# Minibinder design against a bacterial polyketide cyclase / dehydrase and lipid transport protein

Target sequence: MTDIVTVTENGRYRLHLERRLHHNCDEVWRVLRRLHPECVGTGMACRARPPNLLEYACGEIVLRWDITSDGHSRSVLRFSHCCPSRQDGIEEMGWWLTELDVLGELLDGVNVTDFRRRAEDMIDRCRRAFE

Starting binder: MDLEDKVEEKVERLKEQLRSALKNFNERIDVDIERIDENTVIVTVDVPFTSEDGLDFRLQYEVEVR

Predicted starting complex, target first:
């Protein structure tokens, strides 16, 4: 599992978040689509190749999920996000770390509560890490 | 020759930038140099980082050199 924050020459930030899951690609895809239904029917620049790729793009902002098989009932979920600034990048890191935790909990059948509070806590942790 | 000198300068600049961004940082900085075409090199410097409360990630600075 490797989480990466990249600062590029233009001052943009890229996030790469990775999770090894004990669920196959189809299971992960179904939960991902529950969390992010806007791709279908939204009119945004959206590309989906079930069960392996979900991507939306708006200008220079890109959100991308890649799901690859890691054996029977196992997969690797990779999330990538290009952010326009440092402040946005830190906040997006905290938000997406929480989103991936929630995705894993939903796959495991756990009820998810207090998402916003958890996300705000994680954003604060990310801010302190970059101080 | 000029490209090699530019790459070396950028590596040192990125290391300095990374050290200044992370307080009390004393870890070894990893450098990756990848040629993507005849006149273009991608330089990446990165470090592993663990926050006080256990948040783990790698911090990278990346620049294109021509």
């Amino acid at each position: 599992m490797t989480d990466i924050v990249t600062v590029t020459e233009n001052g943009r930030y890229r996030l790469h978040l990775e999770r090894r899951l004990h669920h196959n690609c189809d299971e992960v895809w179904r939960v991902l689509r529950r969390l992010h239904p806007e791709c279908v029917g939204t009119g945004m620049a959206c590309r989906a190749r079930p069960p392996n790729l979900l991507e939306y793009a708006c200008g220079e902002i890109v959100l991308r999920w890649d799901i690859t098989s890691d054996g029977h009932s196992r997969s690797v979920l990779r999330f990538s996000h290009c952010c326009p600034s440092r402040q946005d990048g830190i906040e997006e890191m905290g938000w997406w770390l929480t989103e991936l935790d929630v995705l894993g909990e939903l796959l495991d059948g756990v009820n998810v509560t207090d998402f916003r509070r958890r996300a705000e806590d994680m954003i604060d942790r990310c801010r302190r890490a970059f101080e | 020759m000029d490209l090699e000198d530019k790459v070396e300068e950028k590596v040192e600049r990125l290391k300095e930038q990374l050290r200044s961004a992370l307080k009390n940082f004393n870890e070894r900085i990893d450098v990756d140099i990848e040629r993507i075409d005849e006149n273009t090199v991608i330089v990446t410097v990165d470090v592993p980082f663990t926050s006080e409360d256990g948040l783990d990630f790698r911090l990278q600075y990346e620049v294109e050199v021509r």

All structures and binding effects described here come from computation rather than measurement.

## Binder position 55 and the target's C-terminal helix

With F49->L and L55->E, the binder is predicted to bind far less avidly than the starting design, which remains the baseline. In that design, F49 on binder strand 2 rests against target A129, and L55 on strand 3 against target R125 and C126. The candidate has no reliable pose, but a smaller side chain at 49 and a charge at 55 could both weaken this nonpolar packing.

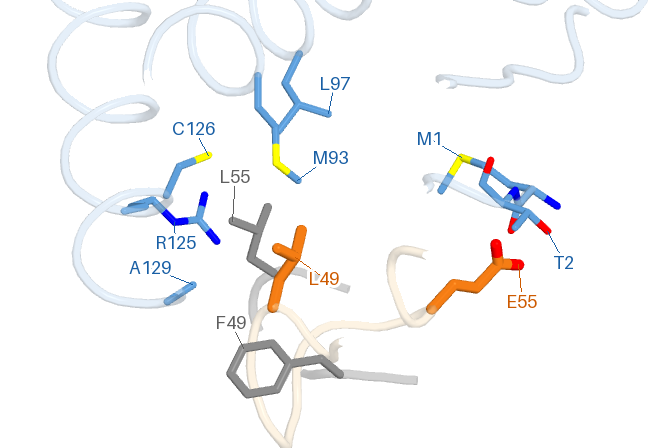
L55->E and F49->L, laid onto the earlier design's pose near target R125, C126 and A129, with old side chains gray, new ones orange and target residues blue. These views use one predicted model apiece and draw its polar contacts as dashes; only those that persist from model to model count as bonds in the text.

The prediction for K23->L with L55->F falls far below the baseline. Binder K23, in a loop, only grazes target E131, so L55 is the better-connected of the two. A rigid ring may fit poorly in the leucine's place, though the model cannot position this candidate with confidence.

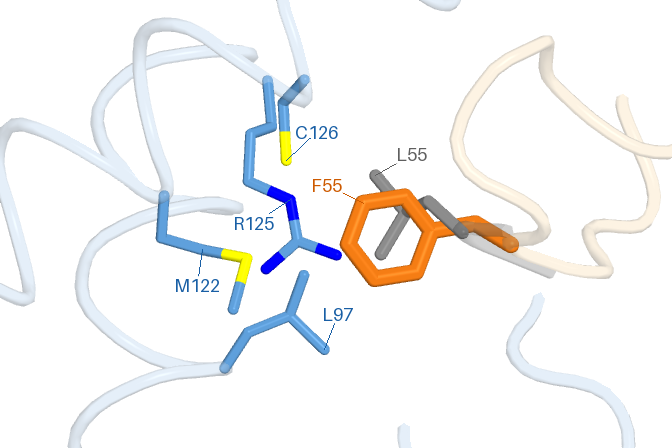
L55->F beside target M122, R125 and C126.

## The paired strands and the neighboring side chains

Q60->Y with V63->S is likely to be very detrimental to binding. Binder Q60 forms backbone hydrogen bonds with target V5 and V7, lies against I4 and T6, and also hydrogen-bonds to T6. Binder V63 touches target E9. A bulky ring at 60 could disturb the strand pairing, and serine favors strands less than valine does, but no dependable pose is available to check either idea.

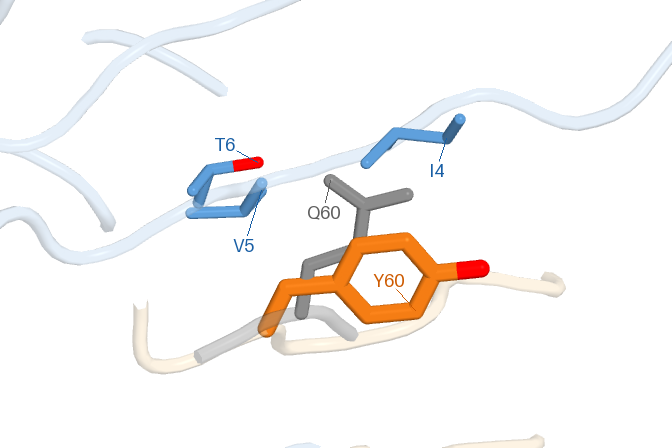
Q60->Y beside target I4, V5 and T6.

Introducing K23->I and L59->K sharply lowers the predicted affinity. Binder L59 sits against target V5 and F130, whereas lysine keeps only F130. I23 also gives up the faint contact with target E131. Placing a charge between two hydrophobic target residues is the more plausible cost.

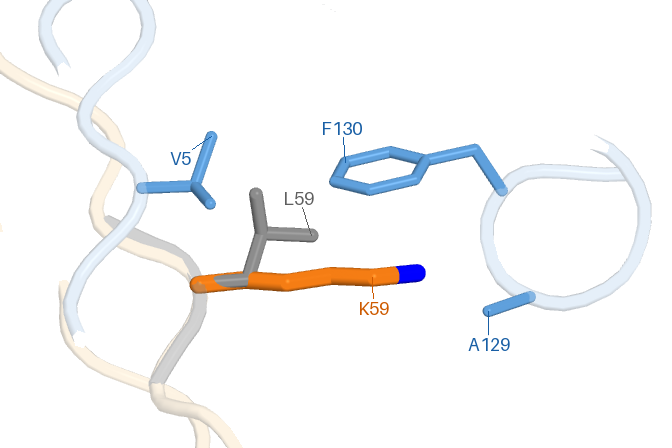
L59->K beside target V5, A129 and F130.

With A21->Q and L55->F, the binder is expected to bind less avidly. On binder helix 1, A21 brushes target F130 and E131, while glutamine makes no lasting contact. F55 keeps target R125 and C126 and also reaches M122. That extra contact does not translate into a better candidate, and the cost could lie with either replacement.

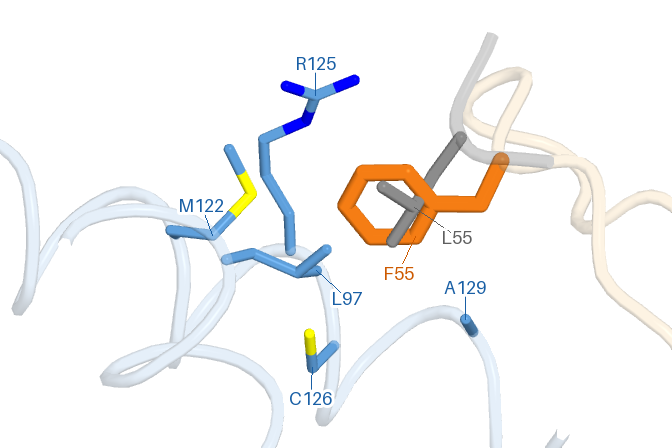
L55->F beside target M122, R125, C126 and A129.

Modelling places F57->M with E64->N far below the baseline. The ring of binder F57 lies against target D3, M93 and F130, while E64 only skims target E9. The new pose is uncertain, but flexible methionine may be a poor substitute for a broad, flat ring.

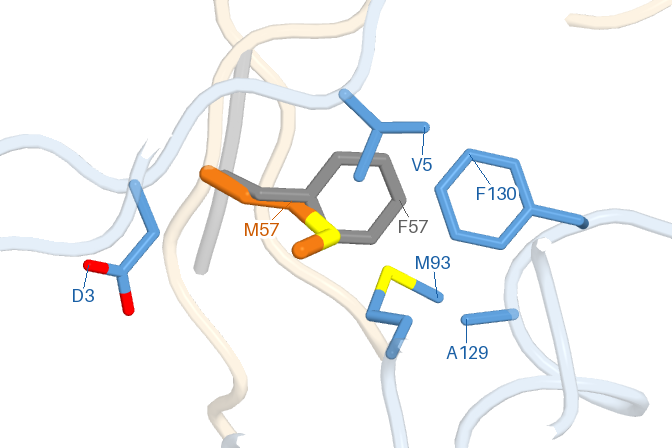
F57->M beside target D3, M93 and F130.

R58->M with E62->D is likely to harm binding severely. Binder R58 pairs through its backbone with target D3 and V5 and touches T2 and I4. Binder E62 pairs with target V7 and E9 and forms a salt bridge with R14. Aspartate keeps the charge but has less reach and suits strands less well. This explanation is tentative, since no trustworthy pose emerges.

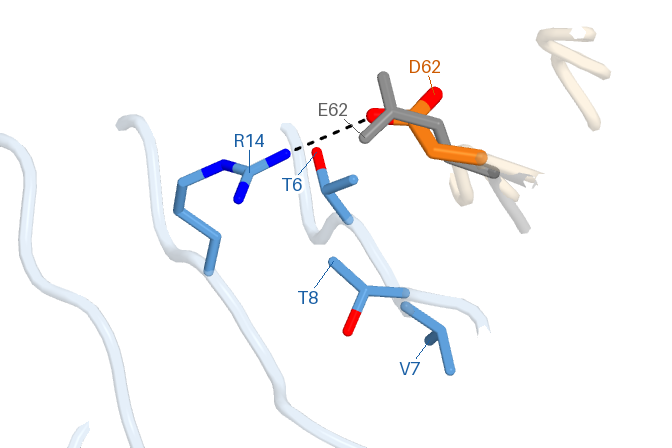
E62->D beside target V7, T8 and R14.

Introducing L22->V and F57->I greatly reduces the computed affinity. Neither residue at binder loop position 22 touches the target consistently. I57 retains target M93 and F130 but loses D3, which suggests that isoleucine covers too little of the surface the ring occupies.

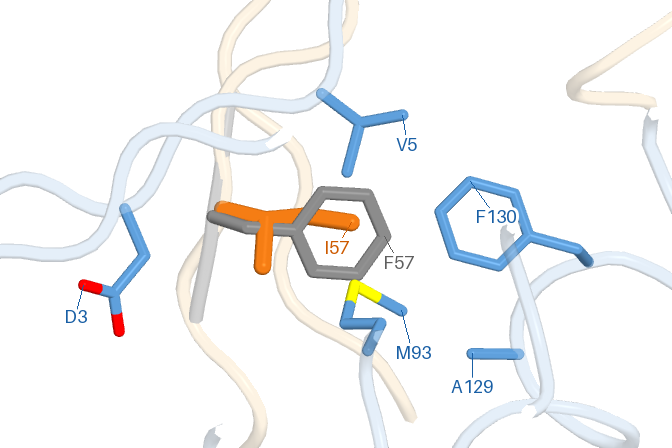
F57->I beside target D3, M93 and F130.

With A21->S and L59->F, the binder is predicted to bind more avidly, and this candidate becomes the baseline. F59 keeps target V5 and F130 and adds V7. Binder L22 now settles against F130 too, while S21 only grazes it. The larger ring probably fills the hydrophobic space between the target's strand and helix more completely, although serine may share the credit.

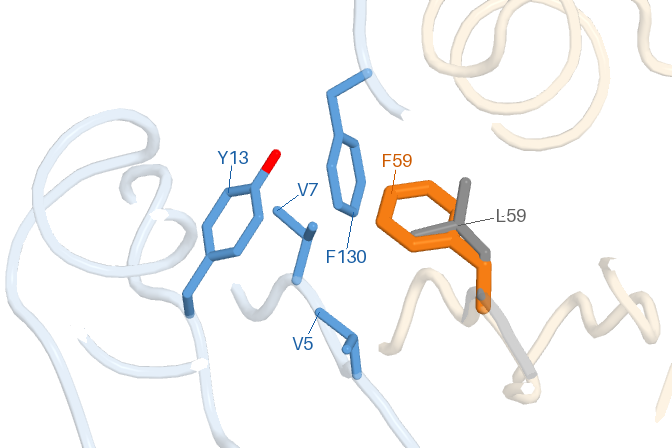
L59->F beside target V5, V7, Y13 and F130.

The prediction for F57->M with F59->T lies far below this baseline. The pair removes both binder rings that meet target F130, one also touching M93 and the other V5 and V7. No convincing pose results, and the smaller side chains presumably leave this patch underfilled.

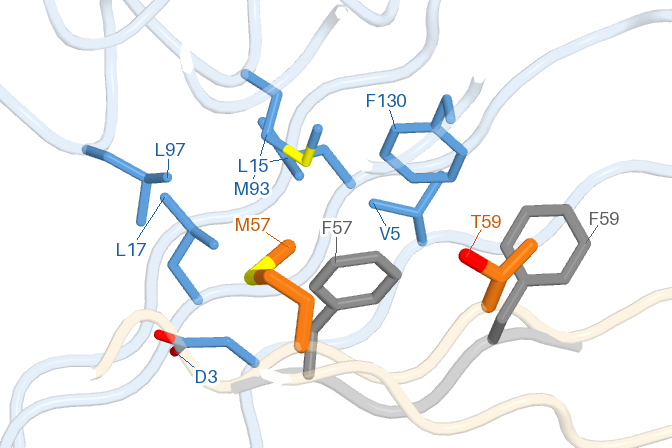
F57->M and F59->T beside target V5, M93 and F130.

## The far end of binder strand 3

Q60->R with V63->A is likely to benefit binding, and both replacements are carried forward. R60 keeps the backbone bonds to target V5 and V7 and the contacts with I4 and T6, but drops the hydrogen bond to T6. A63 still touches target E9. These contacts do not explain the gain, though they suggest that the T6 hydrogen bond is dispensable.

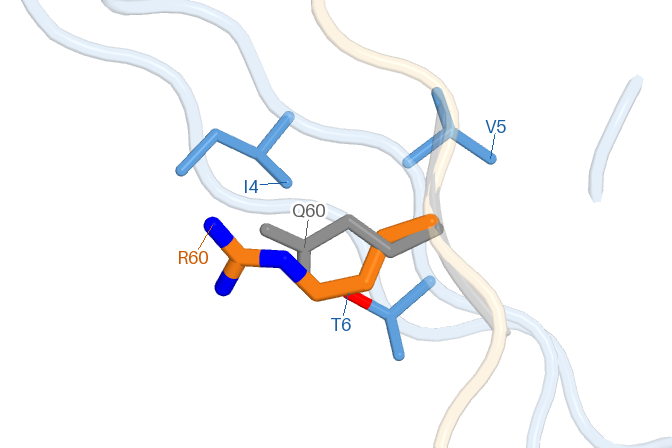
Q60->R beside target I4, V5 and T6.

Introducing F49->V and E64->D raises the predicted affinity, and both join the baseline. Locally the changes look unfavorable: V49 hardly reaches target A129, and D64, while keeping a backbone hydrogen bond to target E9, brings like charges close together. Binder E62 also loses its backbone pairing with E9. Elsewhere, however, binder S21 gains a backbone hydrogen bond to target R86, F57 reaches target A129, and F59 reaches target Y13. The benefit may come from a small shift in how the whole binder sits.

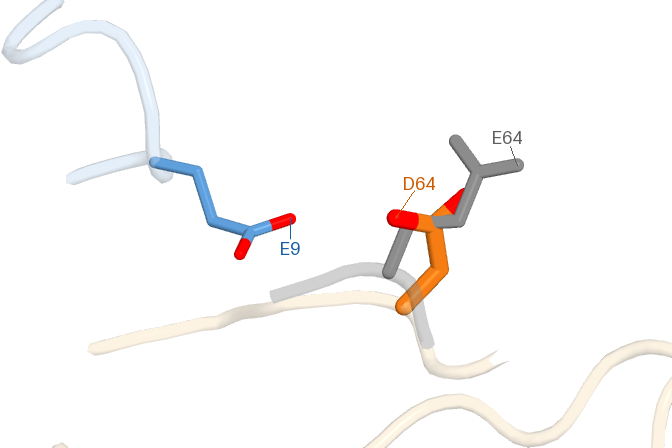
E64->D beside target E9.

## The rim of the interface and the helix-facing side chains

With K23->R and P48->D, the binder is expected to bind less avidly. By this stage binder K23 lies against target E131 and pairs with its backbone. R23 still touches E131 but moves the backbone bond to target A129. Binder position 48, on strand 2, makes no regular contact either way. Binder E62 regains its pairing with target E9, but the bonds from S21 to target R86 and from D64 to E9 disappear, which may account for the decline.

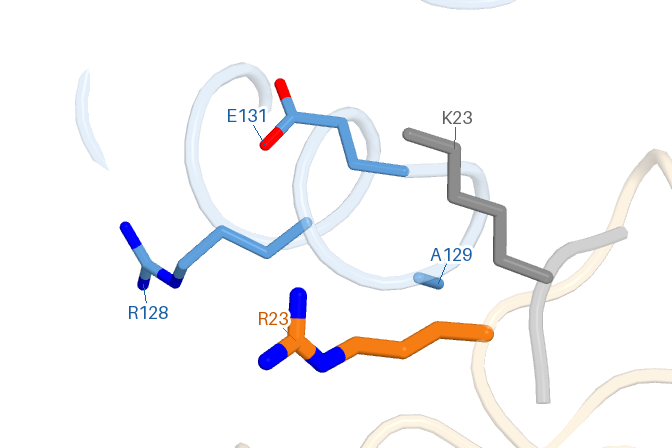
K23->R beside target R128, A129 and E131.

Modelling puts V43->I with D56->K about level with the baseline, which is retained. Position 43 on binder strand 2 stays clear of the target, and position 56 only brushes target D3, so reversing its charge creates no salt bridge there. Target R125 gains a salt bridge with binder D53 and loses its contact with L55, changes that may cancel.

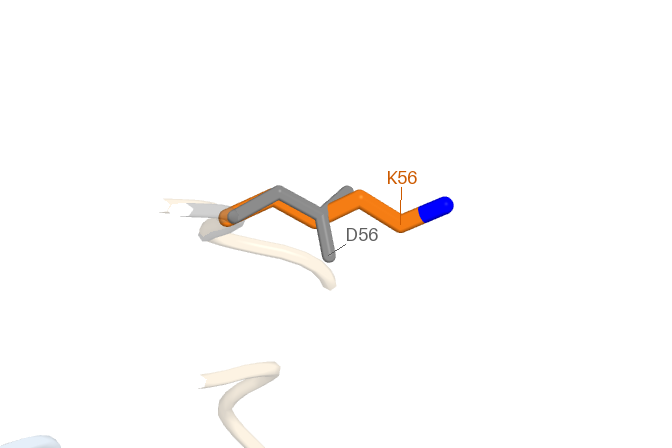
D56->K, with no target residue close enough to be drawn.

Q17->F with D56->K is likely to be detrimental to binding. Position 17 on binder helix 1 has no stable target contact before or after, and K56 again just skims target D3. The same exchange occurs at target R125, and binder E62 regains E9, but S21 loses target R86 and F59 loses target Y13. Since K56 is tolerated in the previous candidate, F17 is the likelier cause, perhaps acting indirectly through the binder's helix.

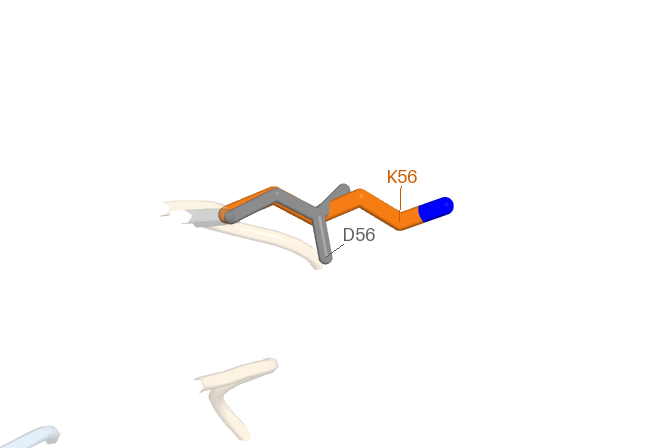
D56->K, with no target residue within drawing range.

Introducing P48->D and L55->I lowers the computed affinity. D48 again makes no regular target contact. I55 keeps target R125 and C126 and adds M122, yet binder S21 loses target R86 and F59 loses target Y13. Isoleucine's branching or the removal of proline could alter how the binder is seated, and the two effects cannot be separated.

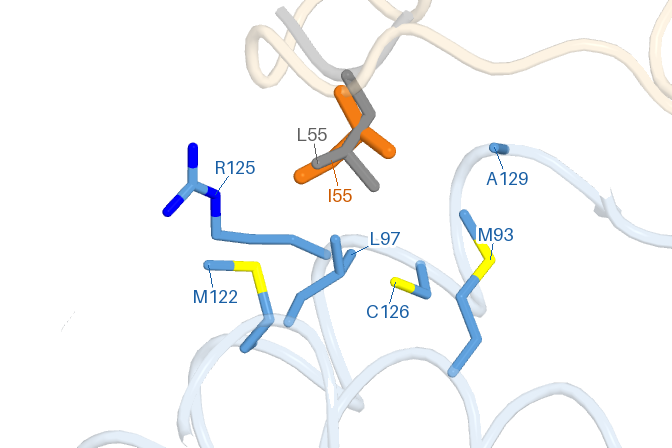
L55->I beside target M122, R125 and C126.

With L22->I and F57->I, the binder is predicted to bind less avidly. I22 preserves the contact with target F130. I57 keeps target D3, M93 and F130 but gives up V5 and A129. Binder V49 moves against A129 and F130, and D53 forms a salt bridge with target R125, but these gains apparently fail to make up for the missing ring.

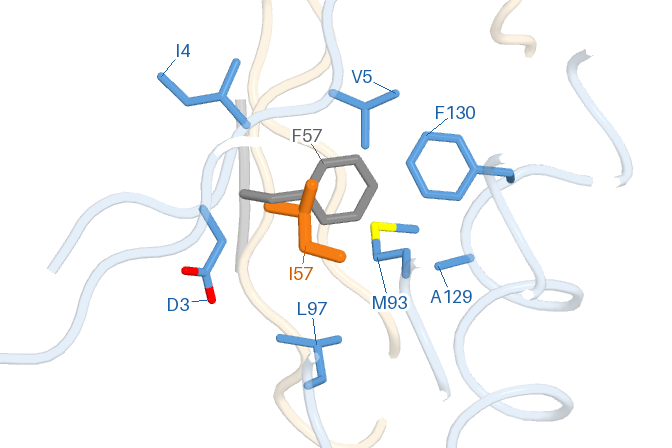
F57->I beside target D3, V5, M93, A129 and F130.

## The interface as a whole

The best design carries A21->S, F49->V, L59->F, Q60->R, V63->A and E64->D. It is predicted to bind far better than the starting design, and its interface is modelled with confidence.

Final binder: MDLEDKVEEKVERLKEQLRSSLKNFNERIDVDIERIDENTVIVTVDVPVTSEDGLDFRFRYEADVR

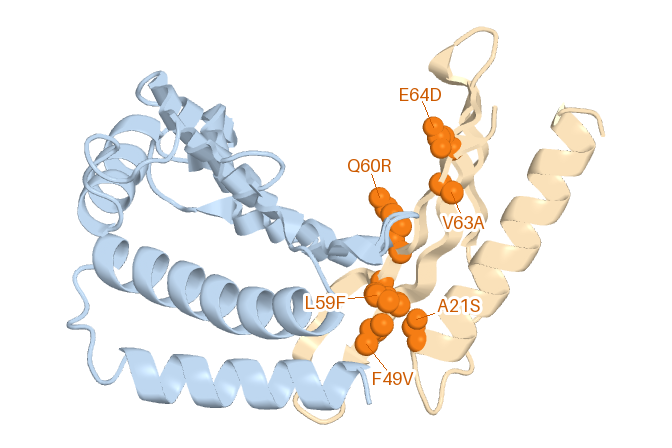
The final complex, with the target pale blue, the binder pale orange and the side chains that differ from the start as orange spheres.

The predictions favor a binder that pairs one strand with the target's N-terminal strand and packs hydrophobic side chains against the C-terminal helix. Backbone hydrogen bonds from binder positions 58, 60, 62 and 64 run along target D3, V5, V7 and E9. Since replacements were only tested in pairs, the preference at any single position is an inference.

At the center, the models favor phenylalanine at both binder 57 and 59. Together these rings cover target V5, V7, Y13, M93, A129 and F130, with binder L22 also meeting F130. Leucine is preferred at binder 55, against target R125 and C126.

Around that core, the favored design has long, charged side chains at binder 58, 60 and 62, with glutamate at 62 reaching target R14. Small residues are accommodated at binder 21, 49 and 63. Further salt bridges join binder D53 to target R128 and binder K10 to target E9, while binder K23 pairs with the backbone of target E131.

The predictions argue against shrinking either central ring, putting a charge at binder 55 or 59, or adding an aromatic side chain at 55 or 60. They also give no support to reaching for target M122 from position 55, or to replacing binder P48 with aspartate.